Engineer: The target is an MmcQ-like protein, with this sequence: MTLDDLHAYLRTKPDSIEDFPFGPEPSVYKIEGKMFALVIPSQDGWRINLKCPPDEAIQLRDVFTSVIPGYHMNKRHWNTINFPGDVPEAELQRQIDVSFALVVKGLPKAARLRLETRYGREALYC

The starting minibinder is: MSVEEYLEEFDRLIRERYAKGGEDVEEAAISVYAKFEMAGKLNLNPEDEEEFSERLSELLDELEEELEQ

Here is the predicted structure of the unmutated complex.
């Protein structure tokens, strides 16, 4: 999986908007104005920050060496994934899907209903 | 600036942004962090940076419980 492939996948999420609040390098991906992914350059590549259920976040950190507690973020709800690293492409896509779903579930009811009507629940929640 | 001074500034600025509306605590924190990074103001040695990262996470938990409940 290349960096371009990662960005392409992030852009496939329903109504995904890429924003550059910190200048040209860090990318913030939002749904209805709420962040579901942050892609930041690092010394050895890139860091992808994704929201995660707290229990799963801990499990993923145990399974993958490239998954660490969210760097400069709420570590209970966010993981940082070093890329490239030991997370396979399909698993990284799954973790992106999980982050997206959590953020959509937390949106105001009106926004959530609009998305469900337009895309269907399966497209939003997995 | 020391870790404590950075944490105090972040606490204050996050609260200010949150009070204006339109951002939750996490969004406000990212905005404050970005302003410090862009201005070159966040200068900590590696050990202090680790301490800052851990304590910032605790601060964000506290702010979310206080402000978003």
């Amino acid at each position: 999986m290349t960096l371009d492939d990662l960005h392409a996948y992030l852009r496939t999420k329903p109504d995904s908007i890429e924003d550059f609040p910190f200048g040209p390098e860090p990318s913030v991906y939002k749904i209805e104005g709420k962040m579901f992914a942050l892609v930041i350059p690092s010394q050895d590549g890139w860091r992808i920050n994704l929201k995660c259920p707290p229990d799963e976040a801990i499990q993923l950190r145990d399974v993958f060496t490239s998954v660490i507690p969210g760097y400069h973020m709420n570590k209970r709800h966010w993981n940082t994934i070093n890329f490239p690293g030991d997370v396979p492409e399909a698993e990284l896509q799954r973790q992106i899907d999980v982050s997206f779903a959590l953020v959509v579930k937390g949106l105001p009811k009106a926004a959530r209903l609009r998305l469900e009507t337009r895309y269907g629940r399966e497209a939003l929640y997995c | 600036m020391s870790v404590e001074e950075y944490l105090e500034e972040f606490d204050r600025l996050i609260r200010e942004r949150y009070a204006k509306g339109g951002e939750d605590v996490e969004e406000a924190a990212i905005s404050v962090y970005a302003k410090f990074e862009m201005a070159g103001k966040l200068n900590l040695n590696p050990e202090d940076e680790e301490e800052f990262s851990e304590r910032l996470s605790e601060l964000l938990d506290e702010l979310e419980e206080e402000l978003e409940q």

Analyst: All structures and binding outcomes here are computed predictions rather than measurements.

Engineer: Does the binder edit p.Ser53Tyr damage the interface?

Analyst: No, binding is predicted to hold. In helix 3, Ser53 hydrogen-bonds to the target's Lys75 and His72 backbone. The bulkier tyrosine instead rests against target Tyr71, and the binder repositions. New contacts may offset the lost bonds. The starting design remains the baseline.

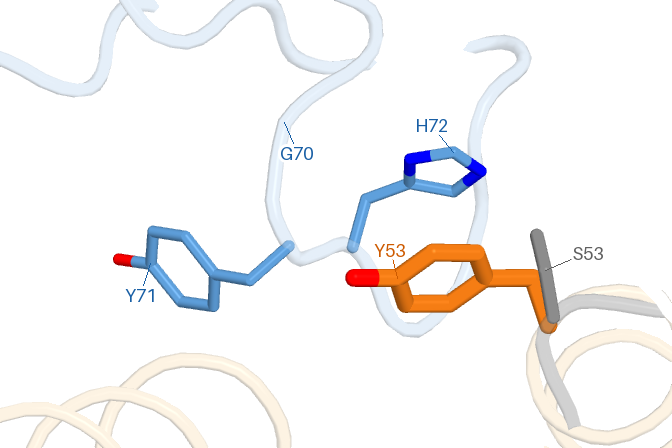
The p.Ser53Tyr site, with the old binder laid onto the new pose, shows the old side chain in gray, the new in orange, and target Gly70, Tyr71 and His72 in blue. Here and below, any dashes link polar atoms that lie close in one sampled model; the text goes by what most predictions agree on, which may be fewer bonds.

Engineer: Does p.Asp61Gln tend to improve or spoil binding?

Analyst: Neither, by prediction. Asp61, in helix 3, forms a hydrogen bond with target Asn74 and a salt bridge with target Arg76. Neutral glutamine finds no lasting partner, which suggests that the baseline can spare these contacts.

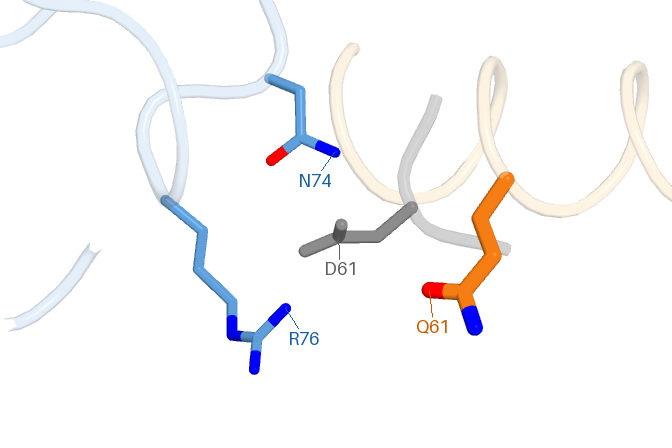
The p.Asp61Gln edit is shown with target Asn74 and Arg76.

Engineer: Following p.Asp61Asn, how does the mutant compare with the baseline?

Analyst: It is predicted to bind comparably. Asparagine has about the shape of aspartate without the charge, and it keeps the hydrogen bond to target Asn74 while giving up the salt bridge to Arg76. That bridge again seems to add little.

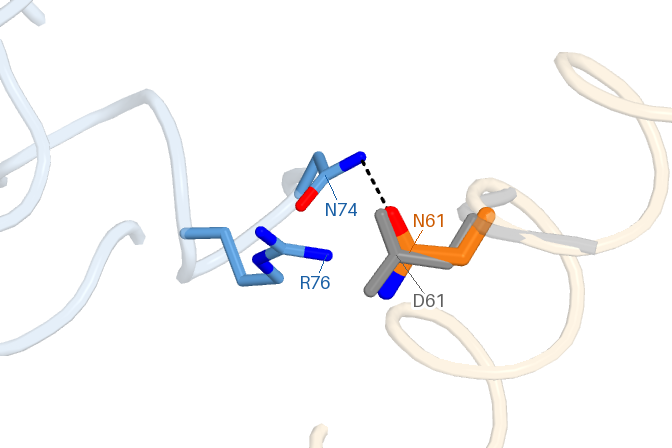
The p.Asp61Asn edit appears beside target Asn74 and Arg76.

Engineer: Can you tell me whether p.Glu26Gln harms the interface?

Analyst: Binding is expected to hold. Glu26, in helix 2, pairs with the target's positive Lys51 and both touches and hydrogen-bonds to its Trp78. Glutamine removes the charge, but this mutant's placement is too uncertain to say which contacts survive.

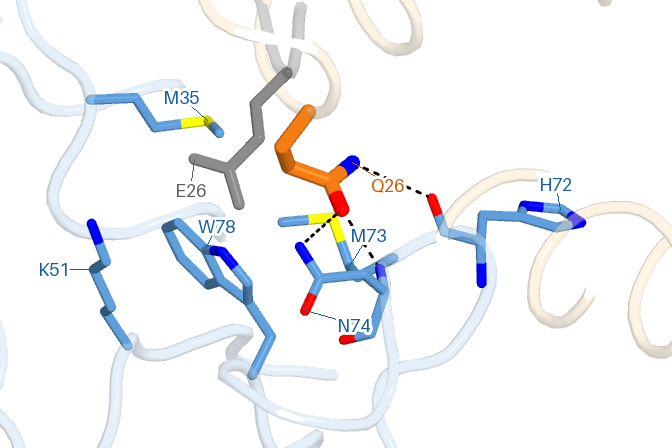
The p.Glu26Gln edit is drawn among target Met35, Lys51, Met73, Asn74 and Trp78.

Engineer: Does p.Glu64Val help or hurt?

Analyst: It seems to do neither in the predictions. Glu64, in helix 3, hydrogen-bonds to target Asn74, which a valine side chain cannot do. The bond may be dispensable, though there is no reliable structure of the mutant complex to support that.

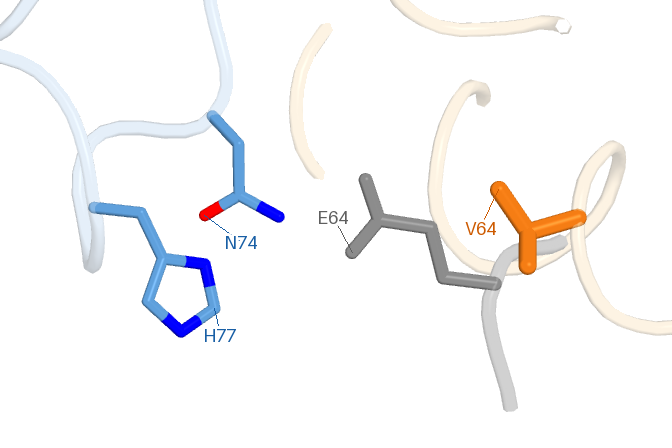
The p.Glu64Val edit is shown with target Asn74 and His77.

Engineer: How does p.Glu26Met compare with the baseline?

Analyst: Its predicted binding is similar. Methionine is flexible and nonpolar, so it cannot reproduce glutamate's salt bridge to target Lys51. Where this mutant sits is unclear, leaving the result unexplained by contacts.

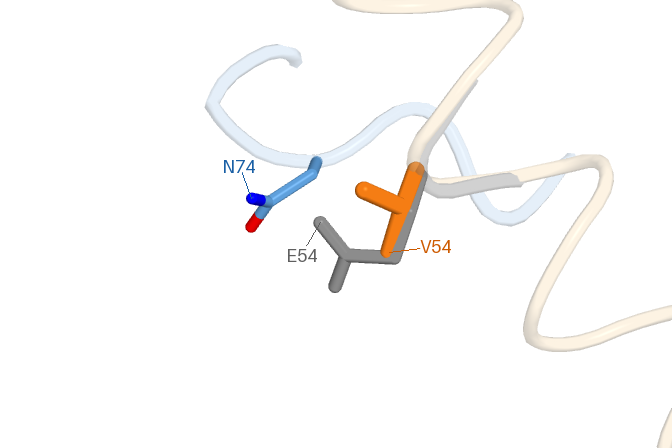
The p.Glu26Met edit appears with target Met35, Lys51, Met73, Asn74 and Trp78.

Engineer: Would p.Glu54Val damage the interface?

Analyst: No, computed binding holds. Glu54, in helix 3, lies against target Lys75, while the shorter valine has no consistent contact. The binder resettles, losing some polar bonds but bringing its Ile30 against target Trp78 and its Ser31 against target Phe22, perhaps an even trade.

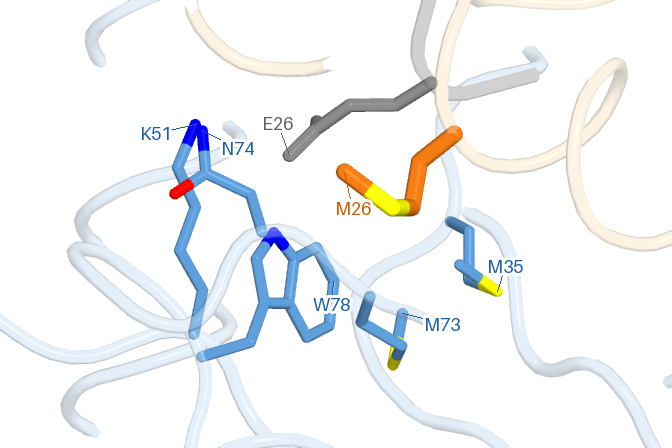
The p.Glu54Val edit is shown with target Asn74, the old binder laid onto the new pose.

Engineer: Does p.Leu60Gln improve binding or spoil it?

Analyst: It is predicted to do neither. Leu60, in helix 3, makes a hydrophobic contact with target Met73. The polar glutamine leans on neighbouring target Asn74 instead, which may compensate.

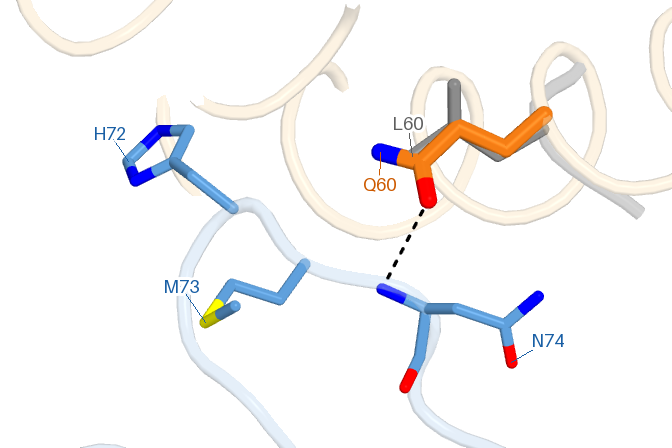
The p.Leu60Gln edit is drawn with target His72, Met73 and Asn74.

Engineer: After p.Glu54Tyr, where does the mutant stand?

Analyst: About level with the baseline in predicted binding. Like valine, tyrosine gives up the contact with target Lys75 and finds no stable replacement. Elsewhere, binder Glu37 gains a salt bridge to target Arg47 as binder Glu26 loses its bridge to Lys51. Position 54 appears to contribute little.

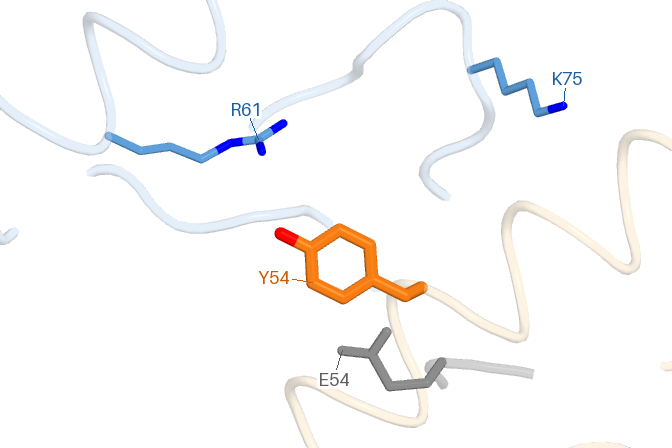
The p.Glu54Tyr edit appears with target Arg61 and Lys75.

Engineer: Does p.Glu26Trp damage the interface?

Analyst: Yes, binding is predicted to suffer, so the baseline stays. Tryptophan cannot form glutamate's salt bridge to target Lys51, but neither can the tolerated glutamine and methionine. Its large, rigid ring is therefore the likelier problem, although no dependable pose is available to show a clash.

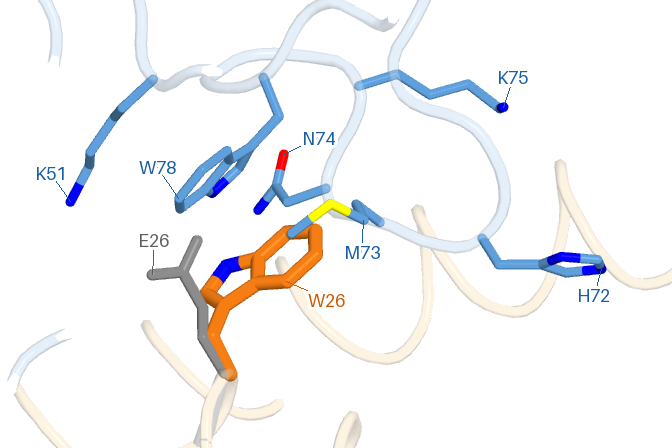
The p.Glu26Trp mutant is laid onto the baseline's pose, with target Lys51, Met73, Asn74 and Trp78.

Engineer: Would p.Asp61His tend to strengthen or weaken binding?

Analyst: Neither, as modelled. Histidine only grazes target Asn74 and loses the salt bridge to Arg76. The binder moves, with its Glu37 reaching target Arg47 and its Met38 meeting target Pro26, which may balance the losses along helix 3.

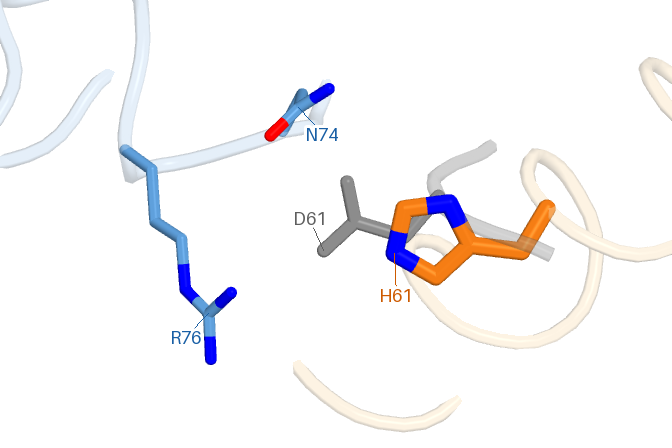
The p.Asp61His edit is shown beside target Asn74 and Arg76.

Engineer: Following p.Glu64Asp, how does binding compare?

Analyst: It is computed to be comparable. Aspartate keeps the charge on a shorter side chain. The mutant's position is too doubtful to tell whether it still reaches target Asn74.

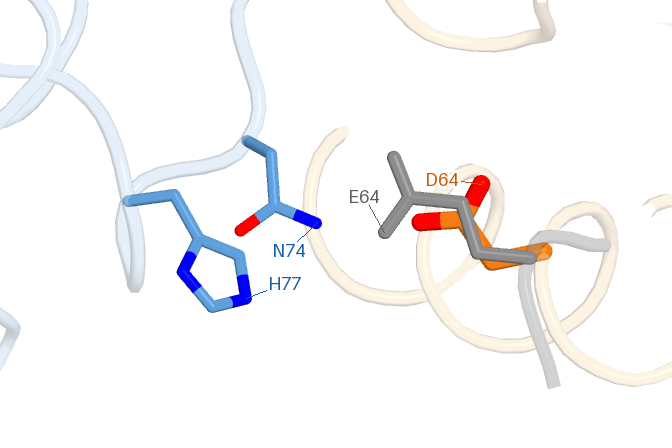
The p.Glu64Asp edit is drawn with target Asn74 and His77.

Engineer: Is p.Glu49Phe harmful to the interface?

Analyst: No, binding is expected to hold. Glu49, in helix 3, hydrogen-bonds to target Tyr71 and touches His72. Phenylalanine cannot make that bond, but sets its ring against Tyr71. The binder adjusts, its Tyr33 also meeting target Tyr71, so aromatic packing may stand in for the polar contact.

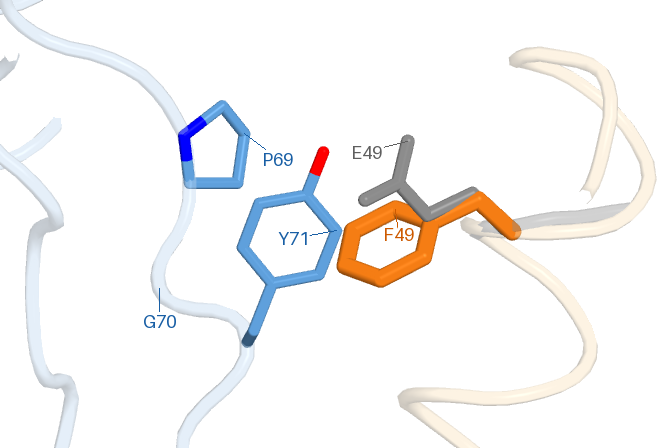
The p.Glu49Phe edit appears with target Pro69, Gly70 and Tyr71, the old binder laid onto the new pose.

Engineer: Does p.Glu49Arg improve or spoil binding?

Analyst: The prediction suggests neither. Arginine still hydrogen-bonds to target Tyr71 and lies against it, but brings a positive charge near target Arg47. As the binder shifts, its Tyr33 leaves target His72 for Leu38 and Tyr71. The new packing may offset any repulsion.

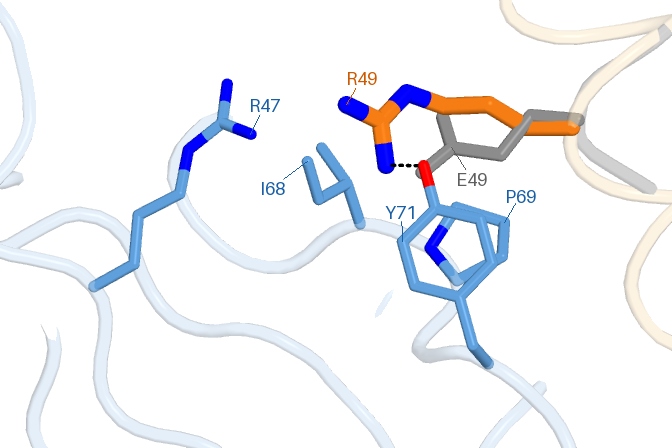
The p.Glu49Arg edit is shown with target Arg47, Ile68, Pro69 and Tyr71, the old binder laid onto the new pose.

Engineer: With p.Ser53Asp, how does the mutant compare with the baseline?

Analyst: It is predicted to bind far better and becomes the new baseline. Aspartate keeps serine's hydrogen bond to the target's His72 backbone, nestles against its Tyr71 and His72, and turns the hydrogen bond with Lys75 into a salt bridge. A short, negative side chain plausibly suits this spot because it can serve both the backbone and the lysine.

Elsewhere, binder Glu49 gains a hydrogen bond to target His72, and binder Asp24 loses its salt bridge to target Lys34. Binder Glu26 trades its bonds with target Lys51 and Trp78 for a hydrogen bond to the Asn74 backbone.

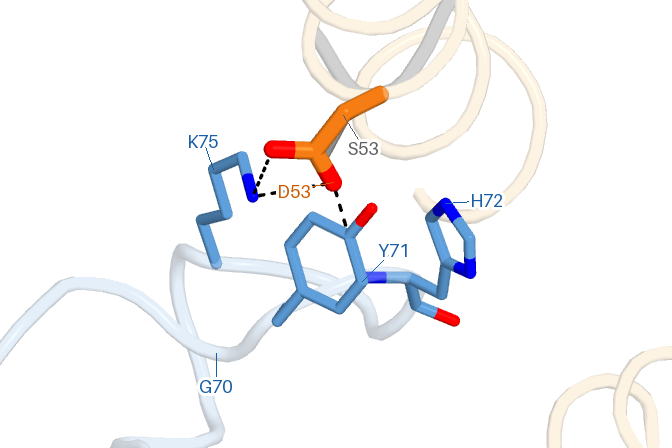
The p.Ser53Asp edit is drawn with target Gly70, Tyr71, His72 and Lys75.

Engineer: On that baseline, does p.Asp53Asn damage the interface?

Analyst: Yes, predicted binding suffers greatly, so Asp53 stays. Asparagine merely brushes target Tyr71 and His72, the backbone hydrogen bond and the salt bridge to target Lys75 disappear, and the binder changes position. Because the two side chains are so alike in size, the negative charge is probably what matters, consistent with the results for neutral serine and tyrosine.

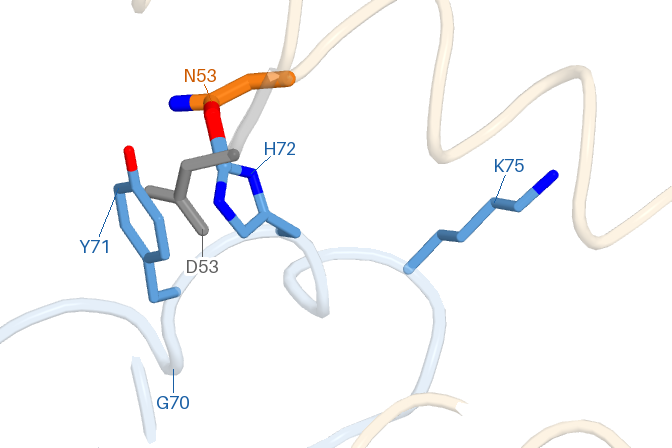
The p.Asp53Asn edit appears with target Gly70, Tyr71, His72 and Lys75.

Engineer: Does p.Glu49Gln tend to improve or spoil binding?

Analyst: It is predicted to spoil it, and Glu49 is kept. Glutamate here hydrogen-bonds to target Tyr71 and His72, whereas glutamine holds neither and the binder moves. Phenylalanine and arginine are tolerated alongside Ser53, so Glu49 may matter mainly in the arrangement that comes with Asp53. That is tentative, since the replacements differ too.

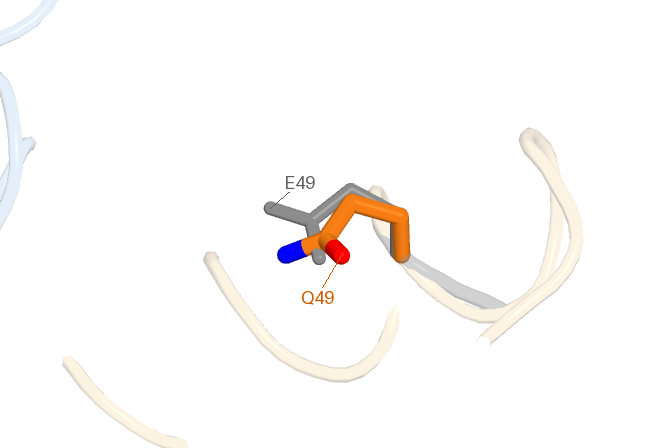
The p.Glu49Gln edit is shown with the old binder laid onto the new pose and no target residue near enough to draw.

Engineer: Following p.Glu26Gln, now alongside Asp53, how does the mutant compare?

Analyst: It is predicted to bind better and becomes the baseline. Glutamine keeps the hydrogen bond to the target's Asn74 backbone, and packs against its Met73 and Trp78 rather than Asn74. Binder Asp24 regains its salt bridge to target Lys34, while binder Glu64 loses its packing against Asn74.

The same edit makes no clear difference in the starting design. With Asp53 present, Glu26 no longer pairs with target Lys51, so a neutral amide may fit better than an unpaired charge beside methionine and tryptophan.

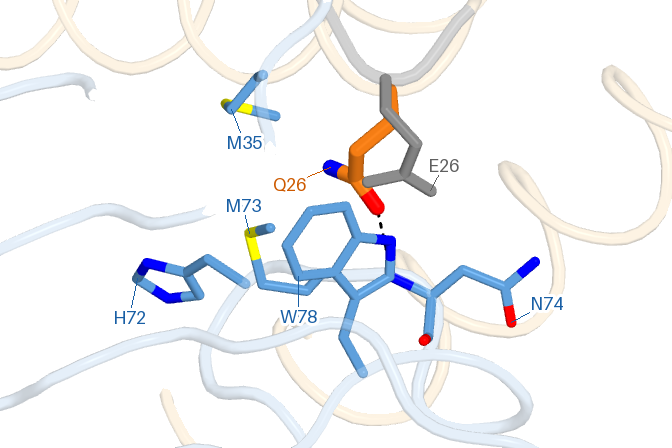
The p.Glu26Gln edit is drawn among target Met35, His72, Met73, Asn74 and Trp78.

Engineer: Which design is best overall?

Analyst: The p.Glu26Gln/p.Ser53Asp mutant, which has a confidently modelled interface and is predicted to bind far better than the start. Its sequence is: MSVEEYLEEFDRLIRERYAKGGEDVQEAAISVYAKFEMAGKLNLNPEDEEEFDERLSELLDELEEELEQ

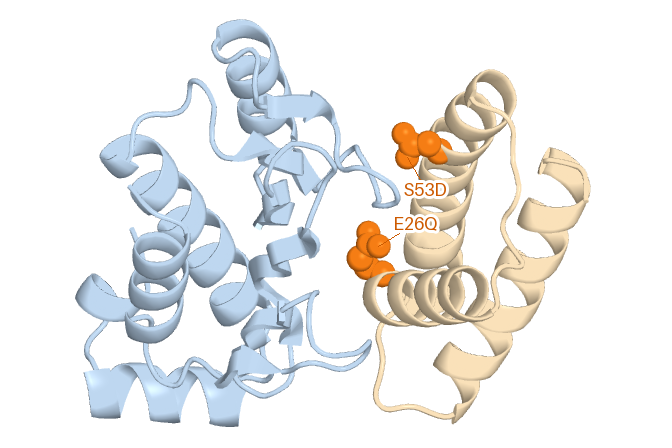
The whole final complex shows the target in pale blue and the binder in pale orange, with the p.Glu26Gln/p.Ser53Asp side chains as orange spheres.

Engineer: What does this target want from a binder?

Analyst: The predictions favor a helix that meets the target's Tyr71 to Arg76 loop with well-placed acidic side chains. The clearest preference is aspartate at binder position 53, reaching target Lys75 and the His72 backbone. Alongside it, they favor glutamate at 49 for target Tyr71 and His72, and neutral, polar glutamine at 26 on the neighbouring helix, against target Met73 and Trp78.

The modelled interface also rests on nonpolar and aromatic packing. Binder Ile30 meets target Phe22, Met35, Leu38 and Met73, while binder Tyr33, Phe52 and Leu56 gather around target His72. Binder Asp24 and Glu27 add salt bridges to target Lys34. No mutant changes these residues, so their importance is inferred from structure alone.

Binder positions 54, 60, 61 and 64 tolerate the edits tried on the starting design, with no predicted gain. The predictions argue against tryptophan at 26, against neutralizing Asp53, and against replacing Glu49 with its amide once Asp53 is in place.